# Fitting a minibinder to a PABC domain

How does a small protein hold on to a helical surface where oily side chains lie among polar and charged ones? Covering nonpolar atoms releases water, but covering a polar group is costly unless it finds a new partner. That is the problem posed by our target, a PABC domain-containing protein from Coregonus sp. 'balchen'. All structures and binding effects here are computed rather than measured, so they may be mistaken.

Target sequence: MPQKTSQQEMNALFQVHMQQLAVCQTLYLLIHTTHPSLAPEITGMIVELENSELLPMLESPQTLPTKVEDASAVYEAHVAQAKTPAPIA

Starting binder, 88 residues: DEKEIVITADIDAEDEDDNYTIKVTIEFEIEDEDGDSYIIEFTQILIGIPISLLRRLVYRIAKKFIKEAKETNATVKVTVRFEPVPPQ

Modelled complex:
Amino acid sequence: MPQKTSQQEMNALFQVHMQQLAVCQTLYLLIHTTHPSLAPEITGMIVELENSELLPMLESPQTLPTKVEDASAVYEAHVAQAKTPAPIA
Amino acid sequence: DEKEIVITADIDAEDEDDNYTIKVTIEFEIEDEDGDSYIIEFTQILIGIPISLLRRLVYRIAKKFIKEAKETNATVKVTVRFEPVPPQ
């Protein structure tokens, strides 16, 4: 039945996307240890990756610190471009 | 921007404090191209993550899901609820 197939596809897509919430919590706690002030932004950048990249990072602890540092550098570069001068102390 | 995404929270959704335990409920009301409708509901309890981050993630997830549903000529309305879990 066409509508049954479409519903099954929607459920599968839904479950893949909802996996990202559980991944996000794990990533945030890990990132908060090393980057407490930037953890929300760094986590947000990393969870934009597809699950094919996210799940292997959680399974390989050696990979995660590198991805966190890469994302931190990207975020800080964007902030530097948008930085407002602070002329007064 | 998306009129089809409604987020309700029993706590301040702009709160950046990460000391909350939050029950997130996401309800997708889907109407397919034939006019048949159904609901998919997801509930998760999350600990120690800022609501502002959760809100951004849920909003992005809902937008992507709506975009994918439009490709099949379906419409989706998303309701998100954030509820603090009371301490015991």
């Amino acid at each position: 039945m066409p509508q049954k197939t479409s519903q099954q596809e929607m459920n599968a897509l839904f479950q893949v996307h909802m996996q990202q919430l559980a991944v996000c919590q794990t990533l945030y706690l890990l990132i908060h240890t090393t980057h407490p002030s930037l953890a929300p932004e760094i986590t947000g950048m990393i969870v934009e990756l597809e699950n094919s990249e996210l799940l292997p990072m959680l399974e390989s602890p050696q990979t995660l610190p590198t991805k966190v540092e890469d994302a931190s550098a990207v975020y800080e570069a964007h902030v530097a471009q948008a930085k407002t001068p602070a002329p007064i102390a | 921007d998306e009129k089809e995404i409604v987020i309700t929270a029993d706590i301040d959704a702009e709160d950046e404090d990460d000391n909350y335990t939050i029950k997130v409920t996401i309800e997708f009301e889907i109407e397919d191209e034939d006019g048949d409708s159904y609901i998919i509901e997801f509930t998760q309890i999350l600990i120690g993550i800022p609501i502002s981050l959760l809100r951004r993630l849920v909003y992005r997830i809902a937008k992507k899901f709506i975009k994918e549903a439009k490709e099949t000529n379906a419409t989706v309305k998303v309701t998100v609820r954030f509820e603090p879990v009371p301490p015991q």

The binder meets the target with two strands, a helix and nearby loops. Each design modifies the best design so far and is compared with it. Changed positions always belong to the binder, and the residues they touch belong to the target.

## 1. Positions 18 and 42

We change D to V at position 18 and F to A at position 42. The loop residue D18 hydrogen-bonds to Y28 and H32, while F42, on a strand, covers F14, M18 and L21.

Predicted binding is about the same, and neither change is kept. V18 has no steady partner, and A42 reaches F14 and M18 but not L21. The binder's L46 now touches L21, which may partly compensate.

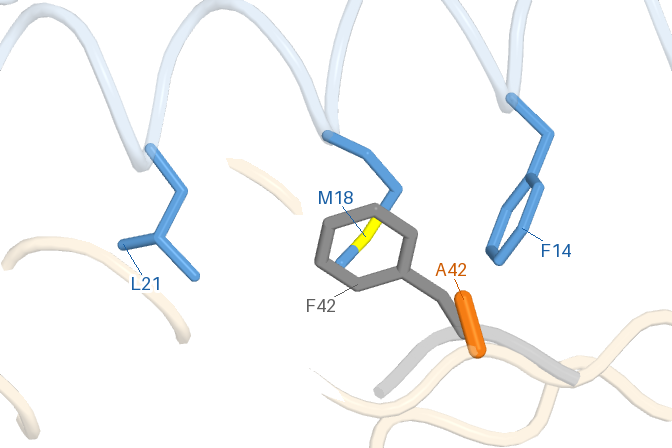
F to A at position 42 beside target F14, M18 and L21, with the old side chain gray, the new one orange and target residues blue. Only one of the repeated predictions is pictured each time, with dashes for its possible hydrogen bonds; only those that persist from model to model count as bonds in the text.

## 2. Positions 48 and 61

This design has G to F at position 48, in a loop grazing Y28 and L29, and I to F at position 61, on the helix against H17 and L21.

It is a poorer predicted binder, and we drop it. No reliable bound arrangement emerges, so there are no contacts to interpret. Either ring might crowd the interface.

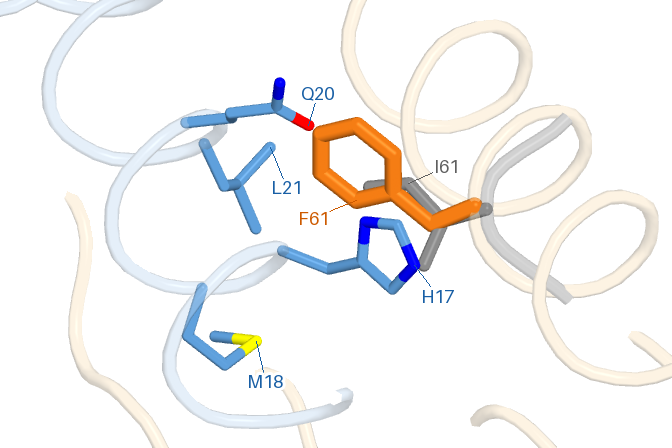
I to F at position 61, with target H17, M18, Q20 and L21.

## 3. Positions 46 and 72

Next come L to F at position 46, a strand site resting on Q25, and T to R at position 72, a helix site that only brushes M10.

The pair is predicted to strengthen binding and gives the best design so far. F46 lies against L21, R72 against M10 and L13, and the binder's Q44 gains a hydrogen bond to the backbone of A22. Both larger side chains plausibly cover more nonpolar surface, though we cannot divide the credit.

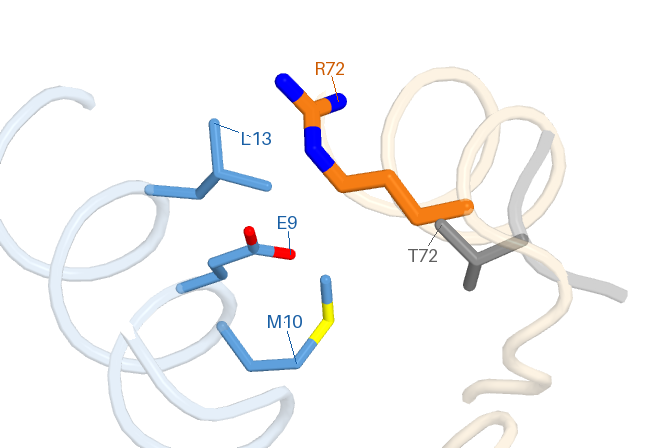
T to R at position 72, with target E9, M10 and L13.

## 4. Positions 32 and 72

We try D to E at position 32, where the strand touches S6, and R to M at position 72, which covers M10 and L13.

The prediction hardly moves, so D32 and R72 stay. E32 forms a salt bridge with K4 and a hydrogen bond with S6, while M72 touches E9 and M10. Polar contacts at an exposed edge may earn little because water competes for them.

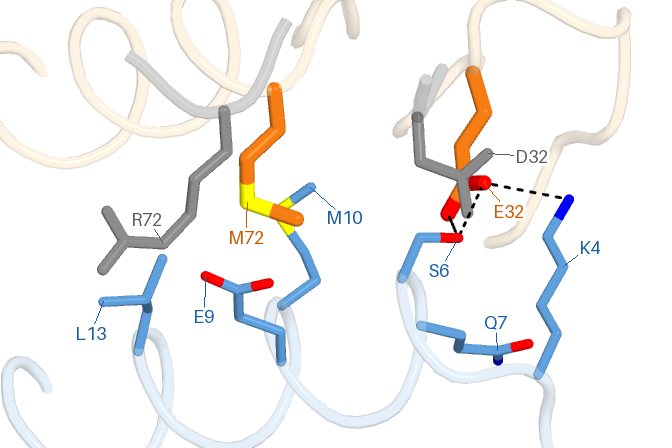
R to M at position 72 and D to E at position 32, with target K4, S6, Q7, E9, M10 and L13.

## 5. Position 44

The change is Q to H at position 44. This strand glutamine rests on A22 and hydrogen-bonds to its backbone.

There is no clear predicted gain or loss, and Q44 remains. Histidine scarcely reaches A22, suggesting that the lost bond contributes little.

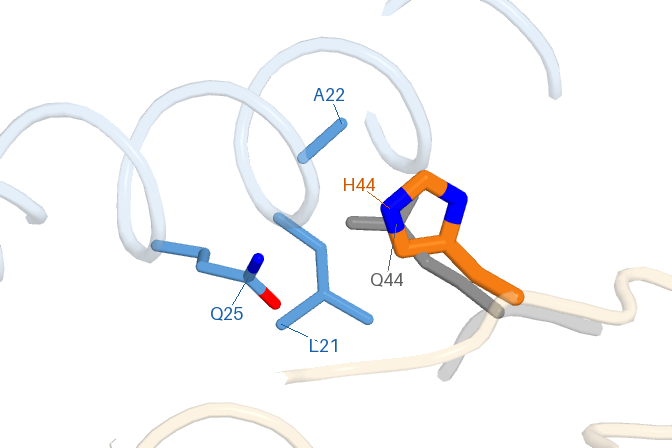
Q to H at position 44, with target L21, A22 and Q25.

## 6. Positions 50 and 60

Here we make P to H at position 50 and R to M at position 60. The loop proline sits on Y28; the helix arginine lies along V47 and E48, forming a salt bridge with the latter.

The result is a predicted loss, and both changes are discarded. H50 has no lasting contact, while M60 keeps the packing without the bridge. Losing the proline's fit against Y28 could be responsible, but the two effects are not separated.

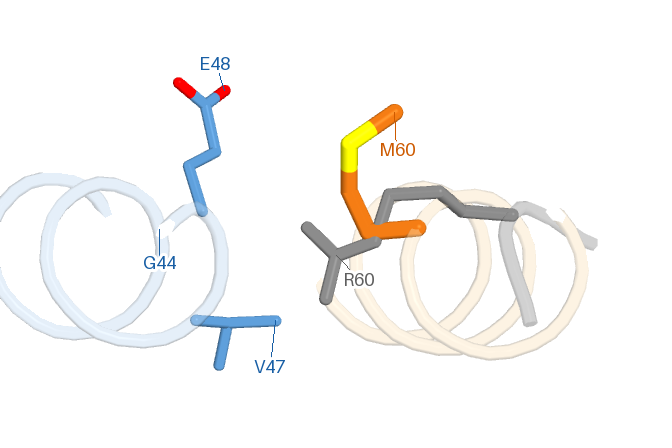
R to M at position 60, with target G44, V47 and E48.

## 7. Position 60

Now we make R to I at position 60 alone, replacing the side chain that touches V47 and pairs with E48.

This is a better predicted binder and becomes the best design so far. I60 touches both residues with no salt bridge. A compact, branched side chain probably covers V47 and the carbon stem of E48 with less loss of freedom than flexible arginine.

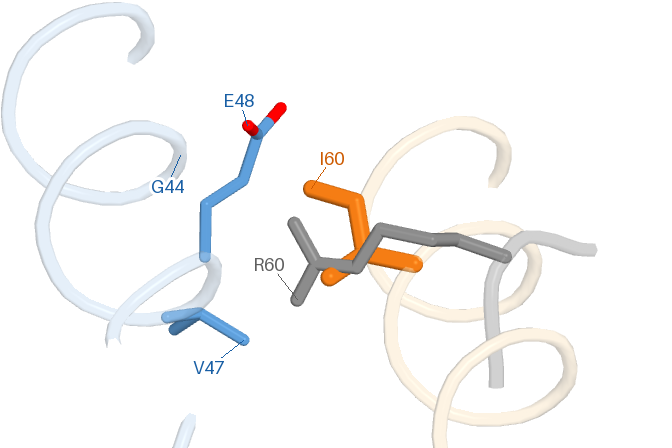
R to I at position 60, with target G44, V47 and E48.

## 8. Positions 31 and 61

We combine E to K at position 31, a strand site with no steady partner, and I to Q at position 61, which nestles among H17, Q20, L21 and V47.

Together they are predicted to weaken binding, so neither is kept. K31 also finds no partner. Q61 hydrogen-bonds to H17 and touches L21 but leaves Q20 and V47, making it the likelier cause.

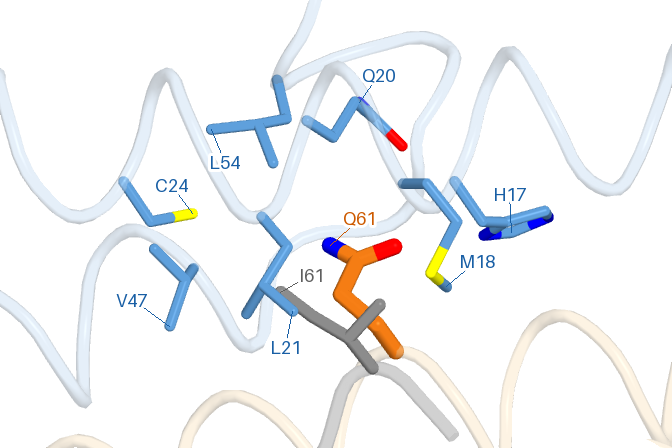
I to Q at position 61, with target H17, M18, Q20, L21, C24, V47 and L54.

## 9. Position 61

This time I to Q at position 61 stands alone, at the same site between H17, Q20, L21 and V47.

Predicted binding weakens, and I61 stays. Glutamine bonds to H17 and touches Q20 and L21, but V47 is lost, as is the bond from the binder's K64 to Q20. A hydrogen bond apparently cannot repay the cost of putting an amide in this partly oily hollow.

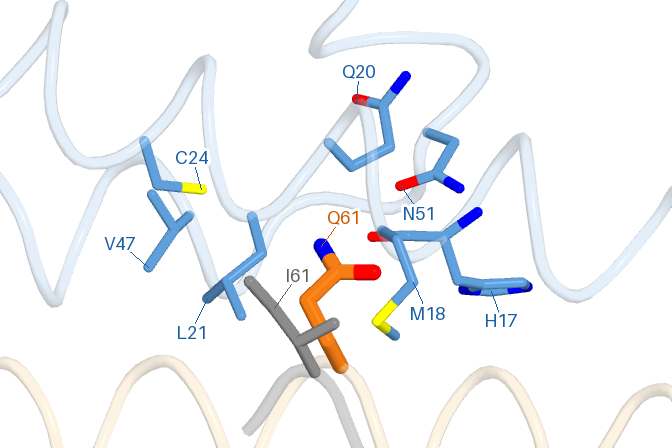
I to Q at position 61, with target H17, M18, Q20, L21, C24, V47 and N51.

## 10. Position 68

We shorten a helix side chain that lies against L13, with E to D at position 68.

Binding is predicted to be essentially unchanged, and we retain E68. D68 keeps L13 and adds a hydrogen bond to H17, perhaps merely replacing one made with water.

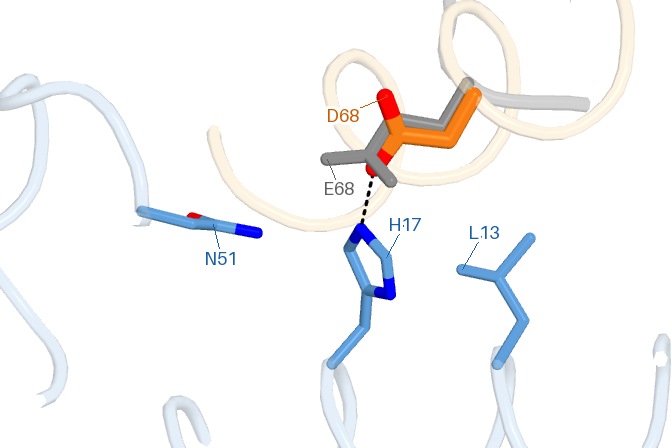
E to D at position 68, with target L13, H17 and N51.

## 11. Positions 57 and 64

Two helix sites change, L to Y at position 57 and K to R at position 64. L57 touches C24, T43 and V47. K64 hydrogen-bonds to Q20, N51 and the backbone of V47 and L49.

The design is a poorer predicted binder and is set aside. Y57 leaves V47 for G44 and bonds to the backbone of P40, while R64 loses N51 and L49. Either bulkier group may fit less well than the one it replaces.

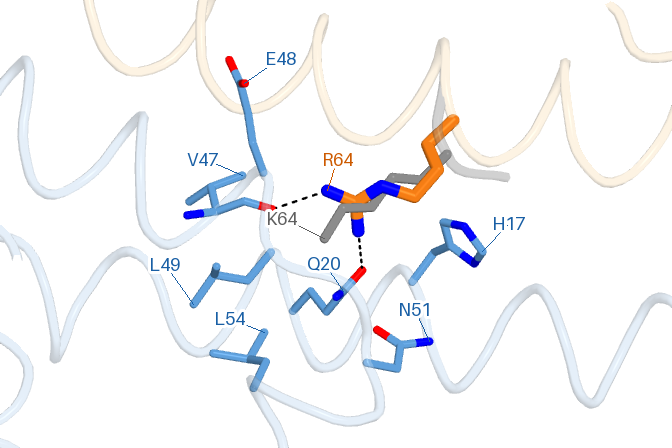
K to R at position 64, with target H17, Q20, V47, E48, L49, N51 and L54.

## 12. Position 40

On the strand over F14, we make I to V at position 40.

The predicted effect is negligible, so the change is not adopted. Valine still touches F14, which suggests that isoleucine's extra carbon is dispensable.

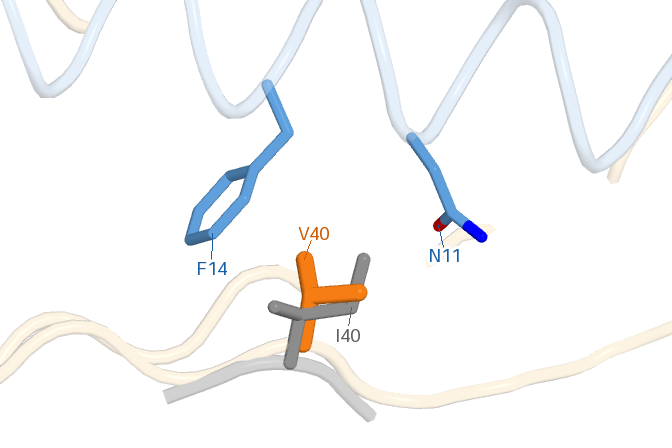
I to V at position 40, with target N11 and F14.

## 13. Position 60

We try I to K at position 60, where isoleucine covers V47 and E48.

Lysine brings a predicted loss, and I60 remains. K60 touches only V47 and makes no salt bridge. The binder's K64 also loses its bonds to Q20 and the target backbone. As with arginine, a long charged chain seems less suitable here than isoleucine.

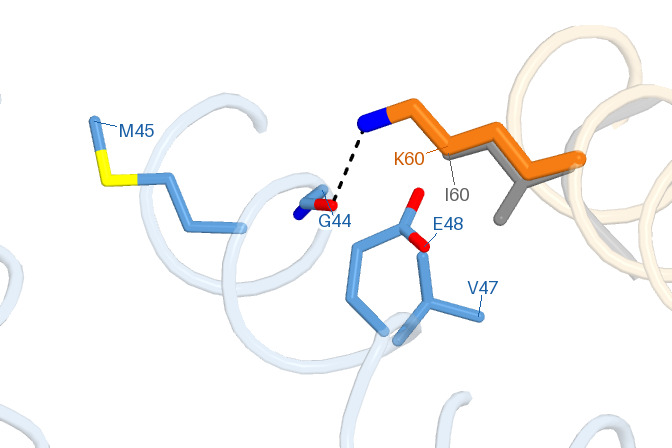
I to K at position 60, with target G44, M45, V47 and E48.

## 14. Positions 26 and 40

On neighboring strands we make I to V at position 26, which skims M18 and L21, and I to L at position 40, which touches F14.

A predicted gain makes this the best design so far. V26 settles on M18, L40 stays on F14, and the binder's F42 and I49 pick up A22 and C24. The new shapes may seat the strands better, but neither change is isolated.

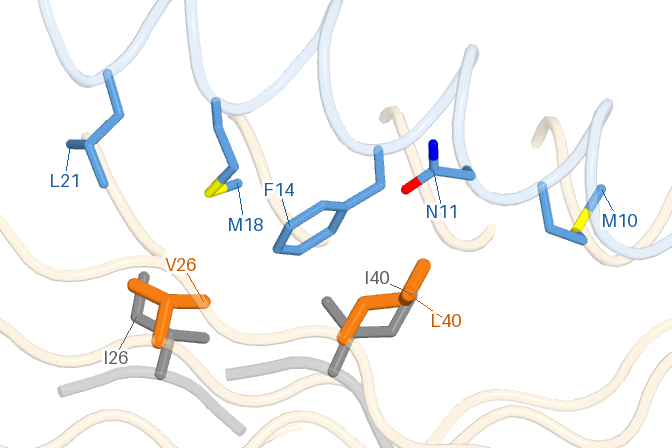
I to L at position 40 and I to V at position 26, with target M10, N11, F14, M18 and L21.

## 15. Positions 57 and 61

We pair L to I at position 57 with I to Q at position 61. The old residues share V47; L57 also touches C24 and T43, and I61 touches H17, Q20 and L21.

The predicted loss is large, and both are rejected. I57 loses T43, and Q61 is left with only a hydrogen bond to H17. Thinner packing at adjacent helix turns may compound the damage.

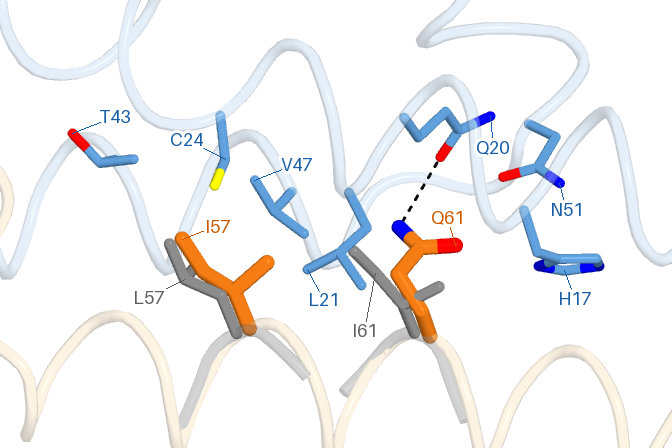
I to Q at position 61 and L to I at position 57, with target H17, Q20, L21, C24, T43, V47 and N51.

## 16. Positions 64 and 74

The changes are K to G at position 64, which bonds to Q20, N51 and the backbone of V47 and L49, and A to Y at position 74, a loop site just reaching M10.

They are predicted to weaken binding and are not carried forward. Y74 covers M10 and bonds to S6, but the binder's D32 and D34 lose S6. G64 merely grazes H17. The missing lysine bonds are a plausible cause, as is glycine's tendency to loosen helices.

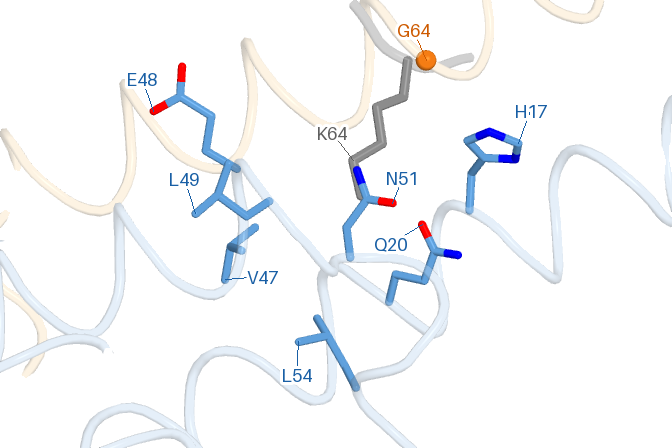
K to G at position 64, with target H17, Q20, V47, E48, L49, N51 and L54.

## 17. Positions 44 and 61

We combine Q to H at position 44, which bonds to the backbone of A22, with I to Q at position 61, amid H17, Q20, L21 and V47.

This is a much poorer predicted binder, and we discard it. H44 touches A22 without the bond, Q61 only bonds to H17, and the binder's F42 loses L21 and A22. Earlier single changes point to Q61, though they do not explain the size of the loss.

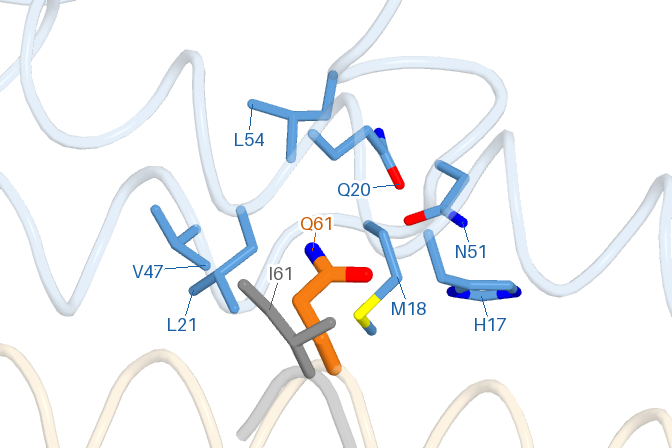
I to Q at position 61, with target H17, M18, Q20, L21, V47, N51 and L54.

## What this target wants

Design 14 is the overall best, a far better predicted binder than the start, with a confidently modelled interface. It carries I to V at position 26, I to L at 40, L to F at 46, R to I at 60 and T to R at 72.

Final sequence: DEKEIVITADIDAEDEDDNYTIKVTVEFEIEDEDGDSYILEFTQIFIGIPISLLRRLVYIIAKKFIKEAKERNATVKVTVRFEPVPPQ

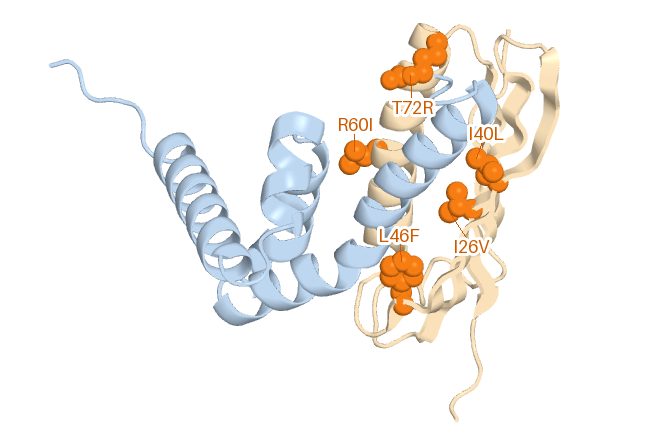
The final complex, with the target pale blue, the binder pale orange and side chains that differ from the start as orange spheres.

The predictions favor nonpolar strand residues at binder positions 26, 28, 40, 42 and 46, covering target F14, M18 and L21. On the binder helix they favor branched, oily side chains around target V47, most clearly isoleucine at 60 and 61. Binder L57, P50 against target Y28, and K64 with its hydrogen bonds also look worth keeping, although each was changed only alongside another position. At 72, a long side chain reaches target M10.

The predictions argue against glutamine at 61, long charged residues at 60, and phenylalanines at 48 and 61 together. Extra polar contacts from positions 32 and 68 bring no clear predicted benefit, so close nonpolar fit appears to be the better investment.